Q: What is the target, and where is its site?

A: It is a minor capsid protein from Bacillaceae, possibly a single domain of it. The site combines a helical surface with an exposed strand edge and nearby loops.

Q: The binder is a 93-residue minibinder, and these are the starting sequences.

Target: MTHVKITIDTKRVGPKLINATKKARYVVTEQILKDSNHFIPFDQGDLMKSGIRASQLEDGKVIWDMPYARFLYYGVRMNFSKDTNPYAGPLWYERAQSAYGGDWIKVAERAVRAEL

Binder: MESSEFEEYRDSKFIVDEYYDYMIKWITFKILMPELVQEFKDAIKENPGNKKYLIEAFKALAEFLAKQSSDSFDFEFYKKFAEELAEELKSVQ

Backbone model:
């Protein structure tokens, strides 16, 4: 009697999950950086550029590494010009998250599906 | 403000991390597990005599993947999702 056997390759499932997570992390982190920078005033161009320079997208870290970056983020004793960017102000990540957080989830889902 | 306190402010980076990483891990698990369930459904259909073994194998694999994907505070959420999918295997003919 001949048996038909189907072997589930469980050995590949863990690495597949890890790789899909890794690829999605990079793409989402890049999108967060871009969207957050939308809320940084143009007269803070060095702050915006530091995000591009210092971020570790493979590790899921968006980093603005200018002196006093955390101080600027919370807006302590700061007035932000809106002359060239009406969205400019403190809390640029949190405001981006409020505006685009749902889109970031969709970016993650798309990236994961492309790798699975 | 002391000199050391001022220098602490000077080097104060702003870092955003980890918050979306747990969401990405969940999204990956949520998308992968139904695909894995379908592979087990197909295996049960090809080998009906192994149904009980295959259900227990799925549960063990899913628990391992849930542990790999979660941390201590959300492991039960992952595990419950996988157990609900495991119930689908019981109805395979």
């Amino acid at each position: 009697m001949t048996h038909v056997k189907i072997t589930i390759d469980t050995k590949r499932v863990g690495p597949k999950l890890i790789n899909a997570t890794k690829k999605a992390r990079y793409v989402v982190t890049e999108q967060i950086l871009k969207d957050s920078n939308h809320f940084i005033p143009f007269d803070q161009g060095d702050l915006m550029k530091s995000g591009i320079r210092a971020s570790q997208l493979e590790d899921g870290k968006v980093i603005w590494d200018m002196p006093y970056a955390r101080f600027l983020y919370y807006g302590v004793r700061m007035n932000f010009s809106k002359d060239t960017n009406p969205y400019a102000g403190p809390l640029w990540y949190e405001r981006a998250q409020s505006a685009y957080g749902g889109d970031w989830i969709k970016v993650a889902e798309r990236a994961v599906r492309a790798e699975l | 403000m002391e000199s050391s306190e001022f220098e602490e402010y000077r080097d104060s980076k702003f870092i955003v991390d980890e918050y979306y990483d747990y969401m990405i891990k969940w999204i990956t698990f949520k998308i992968l597990m139904p695909e894995l369930v379908q592979e087990f459904k197909d295996a049960i259909k090809e080998n009906p005599g192994n149904k009980k073994y295959l259900i227990e194998a799925f549960k063990a694999l899913a628990e391992f993947l849930a542990k790999q994907s979660s941390d201590s505070f959300d492991f039960e959420f992952y595990k419950k999702f996988a157990e609900e999918l495991a119930e689908e295997l019981k109805s395979v003919q």

How do they meet?

A: The binder's strand pairs with the target's V62 and W64, while its first helix lies near the target's Y68. Its second and third helices cover a largely nonpolar surface that includes the target's V13, L17, V112 and L116. All structures and outcomes here are computed, and none comes from an experiment.

Q: What does S69→M do, in the binder's third helix?

A: Computed binding goes up. Serine hardly reaches the target's L17, whereas methionine rests against it. The longer, nonpolar side chain probably fills space beside that leucine. This mutant becomes the best design so far.

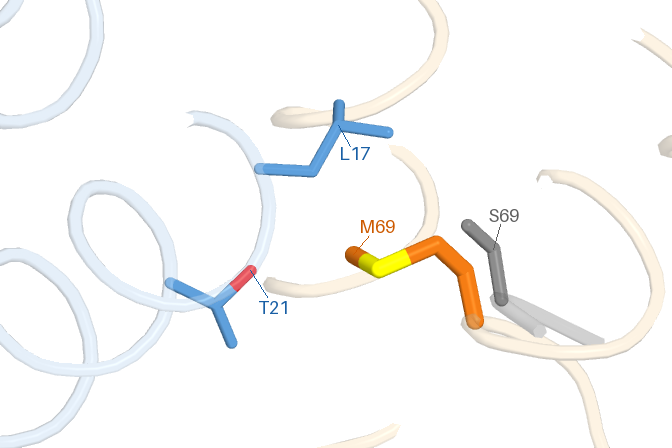
S69→M beside the target's L17 and T21, with the old side chain gray, the new one orange and target residues blue. These views use one predicted model apiece and draw its polar contacts as dashes; only those that persist from model to model count as bonds in the text.

Q: And adding L32→H, in the second helix?

A: Computed binding goes up again, so H32 joins M69. Leucine touches the target's K16, L17 and L116. Histidine keeps those contacts, reaches the target's E115 and hydrogen bonds to the backbone of its V112. A ring that can both pack and hydrogen bond seems to suit this mix of charged and nonpolar neighbors.

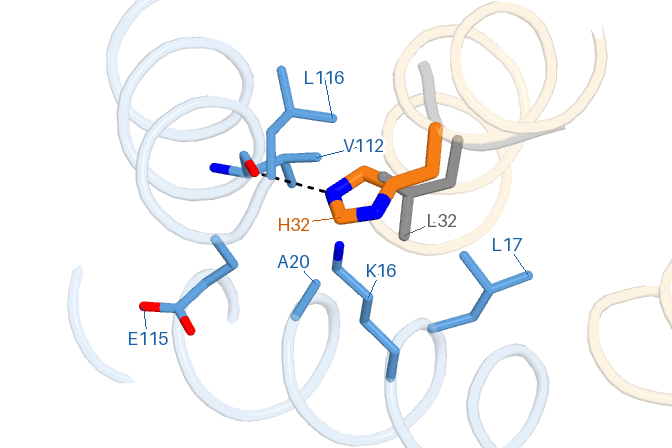
L32→H among the target's K16, L17, V112, E115 and L116.

Q: What about M1→D, S12→G and E35→Q together?

A: Computed binding holds level, and none is kept. At the binder's tip, aspartate loses methionine's contact with the target's F71. In the loop before the strand, glycine trades a backbone hydrogen bond with the target's A69 for one with R70. In the second helix, glutamine still touches the target's L116 and adds a hydrogen bond to K16. Gains and losses may cancel, but this mutant cannot separate them.

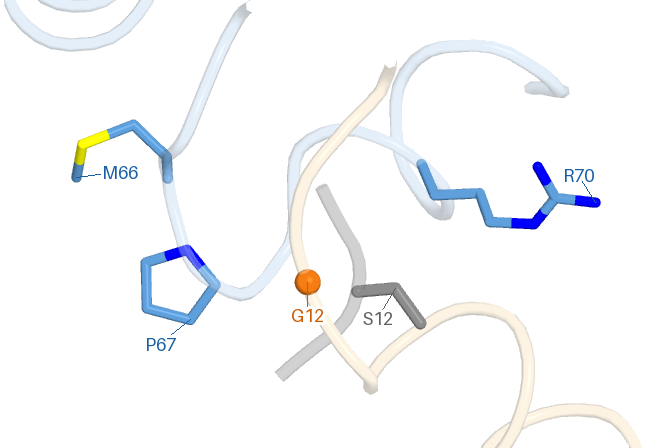
S12→G near the target's M66, P67 and R70.

Q: How does Q68→L fare, in the third helix?

A: It leaves computed binding about where it was. Both side chains lie against the target's G14 and I18, but only glutamine hydrogen bonds to the G14 backbone. Leucine's greasier surface may just offset that loss. Q68 stays.

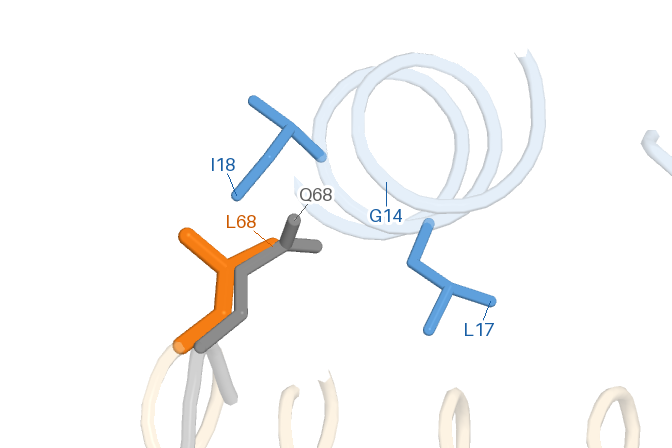
Q68→L beside the target's G14, L17 and I18.

Q: What happens with Y9→W, in the first helix?

A: There is no real change in computed binding. Tyrosine touches the target's F71 and makes a backbone hydrogen bond with its Y68. Tryptophan keeps F71 and reaches R70, but that bond disappears. The larger ring brings no net benefit and is not adopted.

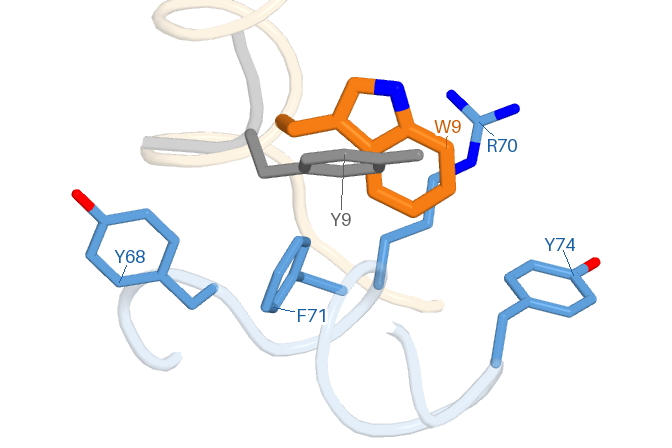
Y9→W with the target's Y68, R70, F71 and Y74.

Q: And S3→I, earlier in that helix?

A: Computed binding stays much the same, so serine remains. It has no lasting contact with the target, while isoleucine meets the target's Y68 and M78. The binder's M1 meanwhile leaves the target's F71. Extra contact at this end of the binder may be worth little.

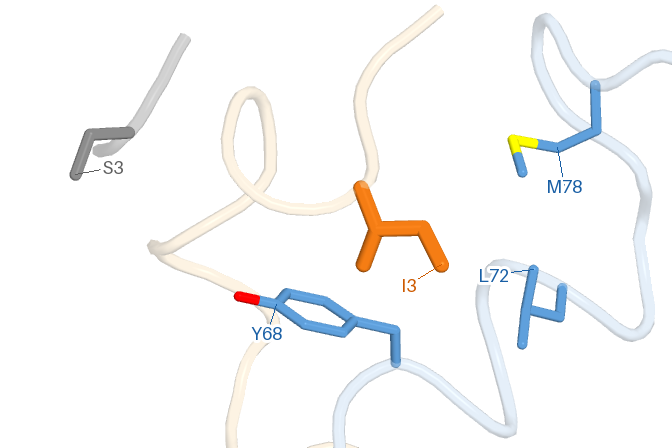
S3→I near the target's Y68, L72 and M78, with the old binder laid onto the new pose.

Q: What does Y9→F do?

A: Computed binding is essentially unchanged, and tyrosine stays. Phenylalanine, which lacks the hydroxyl, still touches the target's F71, though the backbone bond to its Y68 is lost. All three aromatic residues appear about equally acceptable here.

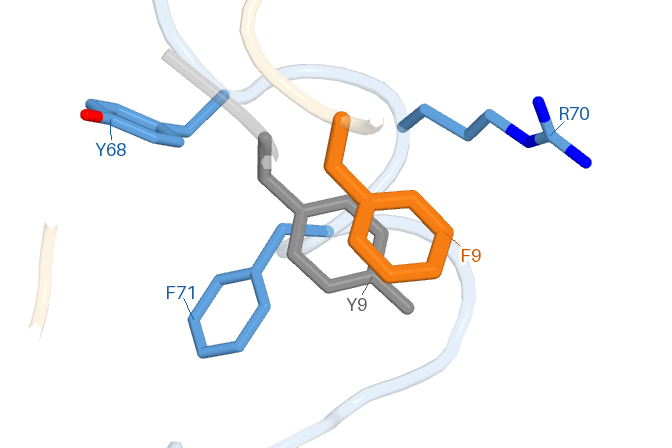
Y9→F beside the target's Y68, R70 and F71.

Q: What about L61→N, in the third helix?

A: Computed binding goes down sharply. Leucine sits against the target's T10, while asparagine loses that contact and only grazes I8. The binder's H32 also loses its contact with the target's K16 and its hydrogen bond to V112. A polar amide probably cannot replace leucine's packing, and the disturbance seems to spread to the neighboring helix. L61 is retained.

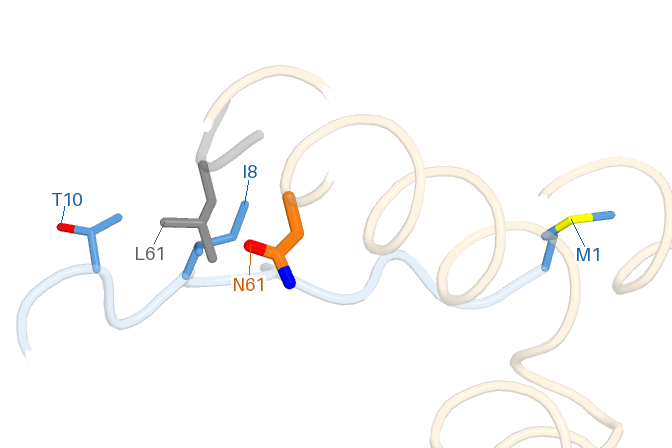
L61→N near the target's M1, I8 and T10.

Q: How does S12→G fare alone?

A: It makes no appreciable difference to computed binding and is set aside. Serine touches the target's R70 and bonds through its backbone to A69. Glycine makes backbone hydrogen bonds with the target's P67, A69 and R70, but the binder's R10 loses its hold on the target's Y68. The more flexible loop may simply exchange one set of contacts for another.

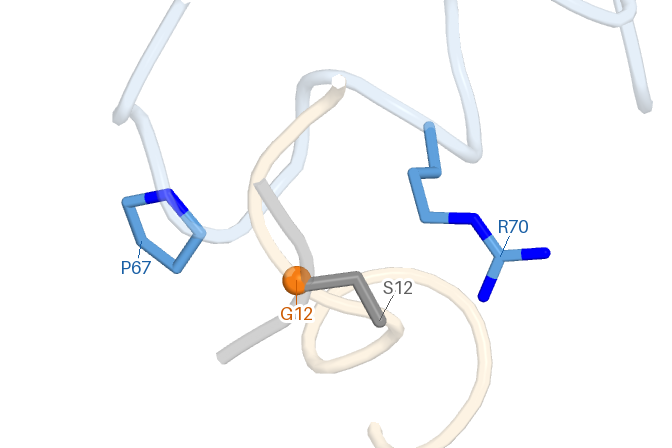
S12→G next to the target's P67 and R70.

Q: And D17→S, in the binder's strand?

A: Computed binding barely moves. Aspartate and serine both touch the target's K61, so a negative charge looks dispensable here despite the nearby lysine. D17 remains.

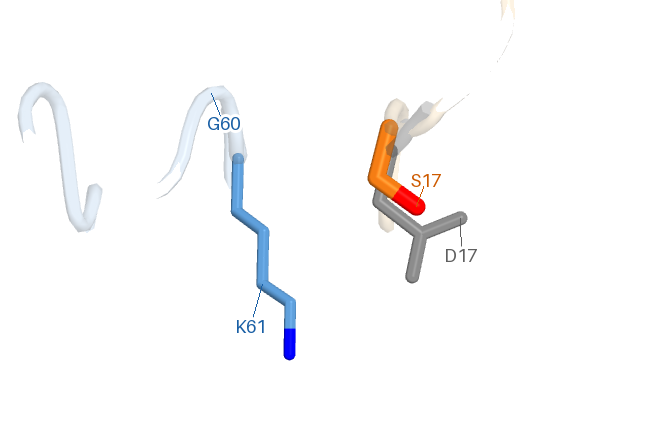
D17→S beside the target's G60 and K61.

Q: What follows from R10→Q, in the first helix?

A: The mutant matches the best design so far in computed binding and is not kept. Arginine lies against the target's Y68, with a backbone hydrogen bond to it, whereas glutamine touches P67 instead. This helix again seems able to change partners at little cost.

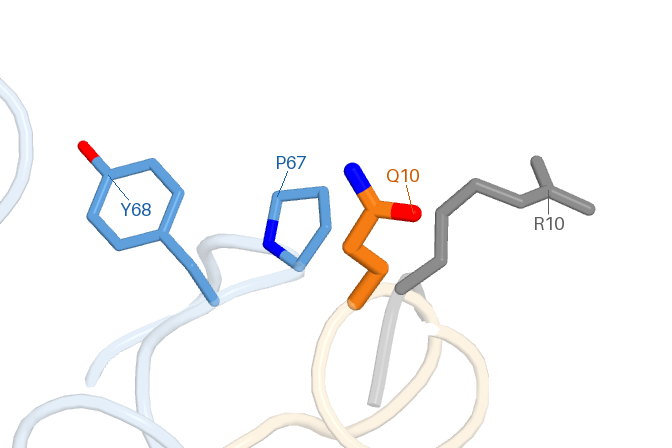
R10→Q with the target's P67 and Y68.

Q: What about E18→Q, in the loop after the strand?

A: Computed binding is steady. Glutamate only brushes the target's G60, and glutamine is just as loosely placed near R25, D59 and G60. With so little contact, removing the charge apparently matters little. E18 stays.

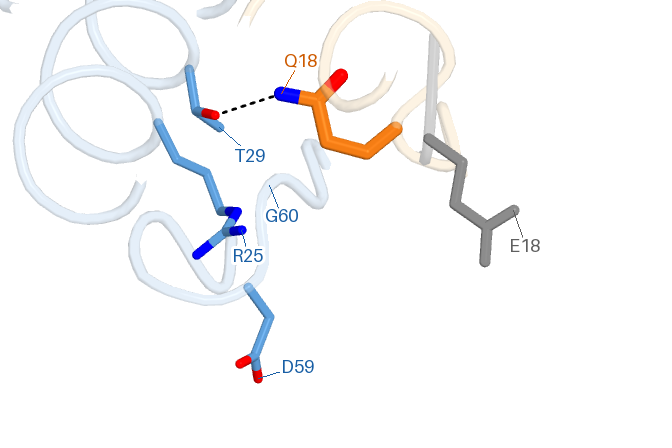
E18→Q near the target's R25, D59 and G60.

Q: What do Y9→F, Y19→P and D21→L do together?

A: Computed binding goes up, and all three are carried forward. Yet each loses contacts. F9 now only skims the target's Y68. In the loop after the strand, proline gives up tyrosine's packing on the target's Y93 and Q97 and its hydrogen bond to Q97. In the second helix, leucine gives up aspartate's salt bridge with the target's R25.

The binder's E18, however, now forms a salt bridge with R25 and settles against the target's G60. Proline restricts the backbone and might help position E18, while removing D21 might free R25 for it. Y9→F alone is neutral, which points toward the other two, but neither is tested separately.

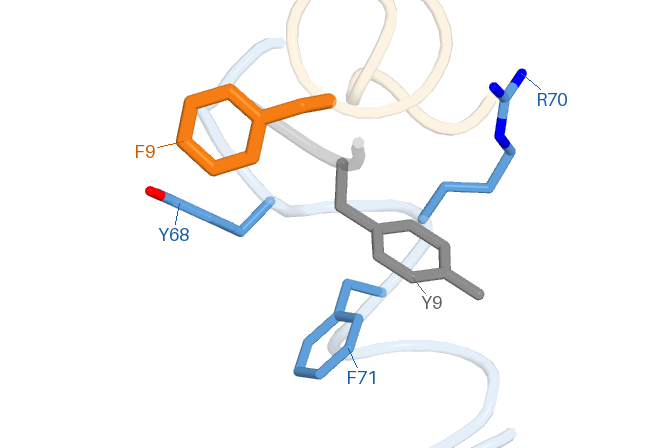
Y9→F beside the target's Y68, R70 and F71.

Q: How does F14→L fare, in the strand?

A: Computed binding shows no clear shift. Both residues keep the backbone hydrogen bond with the target's W64 and touch W64, R70 and Y73. Leucine exchanges contact with the target's A69 for W92. This aromatic patch seems to accept either nonpolar side chain, and F14 is kept.

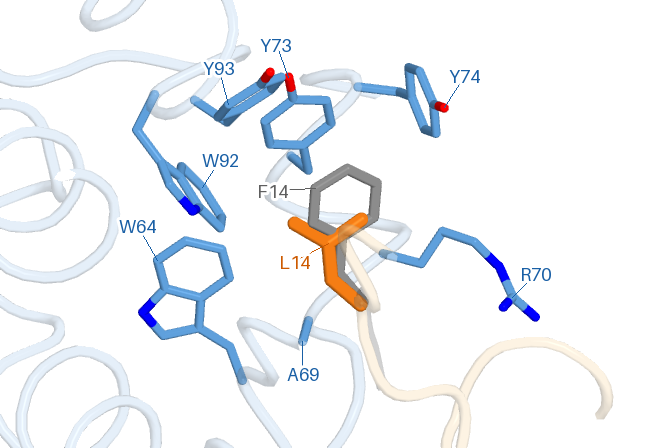
F14→L among the target's W64, A69, R70, Y73 and W92.

Q: And I24→Y, in the second helix?

A: Computed binding goes down by a wide margin. Isoleucine nestles among the target's T21, A24, R25 and V28, whereas tyrosine makes only glancing contact with T10, V13 and T21. The binder's T28 also loses the target's V112, and its E18 loses contact with G60. The ring is probably too large for this spot and shifts the binder. I24 stays.

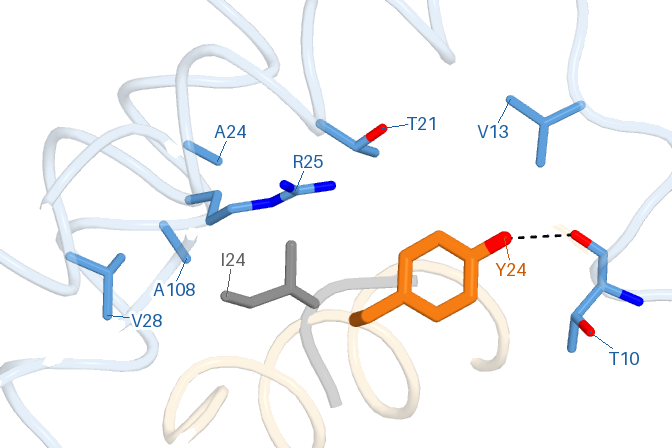
I24→Y with the target's T10, V13, T21, A24, R25 and V28.

Q: What does Y53→K do, in the third helix?

A: Computed binding is unaffected, and the replacement is not kept. Neither side chain holds a stable contact with the target, which likely explains the indifference.

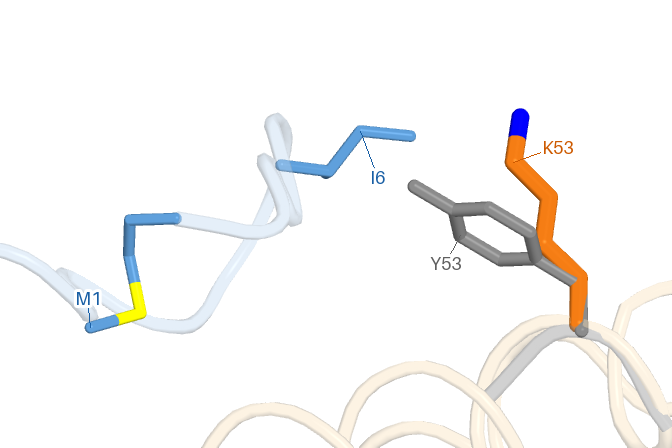
Y53→K near the target's M1 and I6.

Q: Which design is best overall?

A: The one carrying Y9→F, Y19→P, D21→L, L32→H and S69→M. Its computed binding is far above that of the start, and its interface is predicted with confidence.

Final binder: MESSEFEEFRDSKFIVDEPYLYMIKWITFKIHMPELVQEFKDAIKENPGNKKYLIEAFKALAEFLAKQMSDSFDFEFYKKFAEELAEELKSVQ

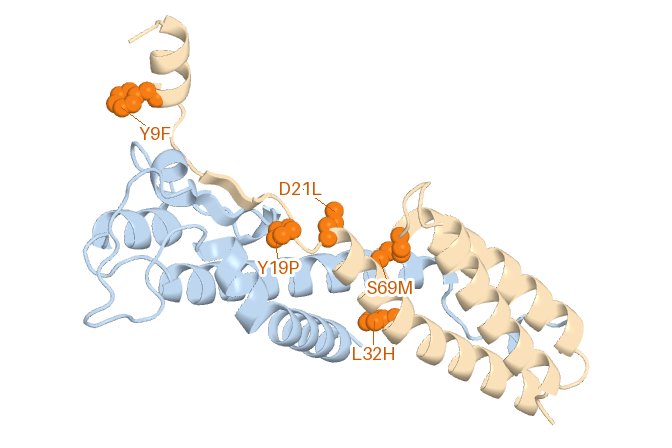
The whole final complex, with the target pale blue, the binder pale orange and side chains that differ from the start as orange spheres.

Q: What does this target want from a binder?

A: The predictions favor nonpolar side chains of fitting size against its helices: the binder's I24 by the target's A24 and V28, L61 on the target's T10, and M69 on the target's L17. At binder position 32 they favor histidine, which packs while hydrogen bonding to the target's V112 backbone. The binder's I27, T28, I31 and L65 complete this surface, though no mutant probes them.

The modelled interface also relies on backbone pairing from binder positions 14 and 16 to the target's W64 and V62, with phenylalanine or leucine serving at 14. P19 and L21 are favored as part of a combination in which the binder's E18 pairs with the target's R25.

The predictions argue against a bulky ring like tyrosine at binder position 24 and a small polar residue like asparagine at 61. Single replacements in the first helix and the loop after it bring no computed gain, even when they add contacts.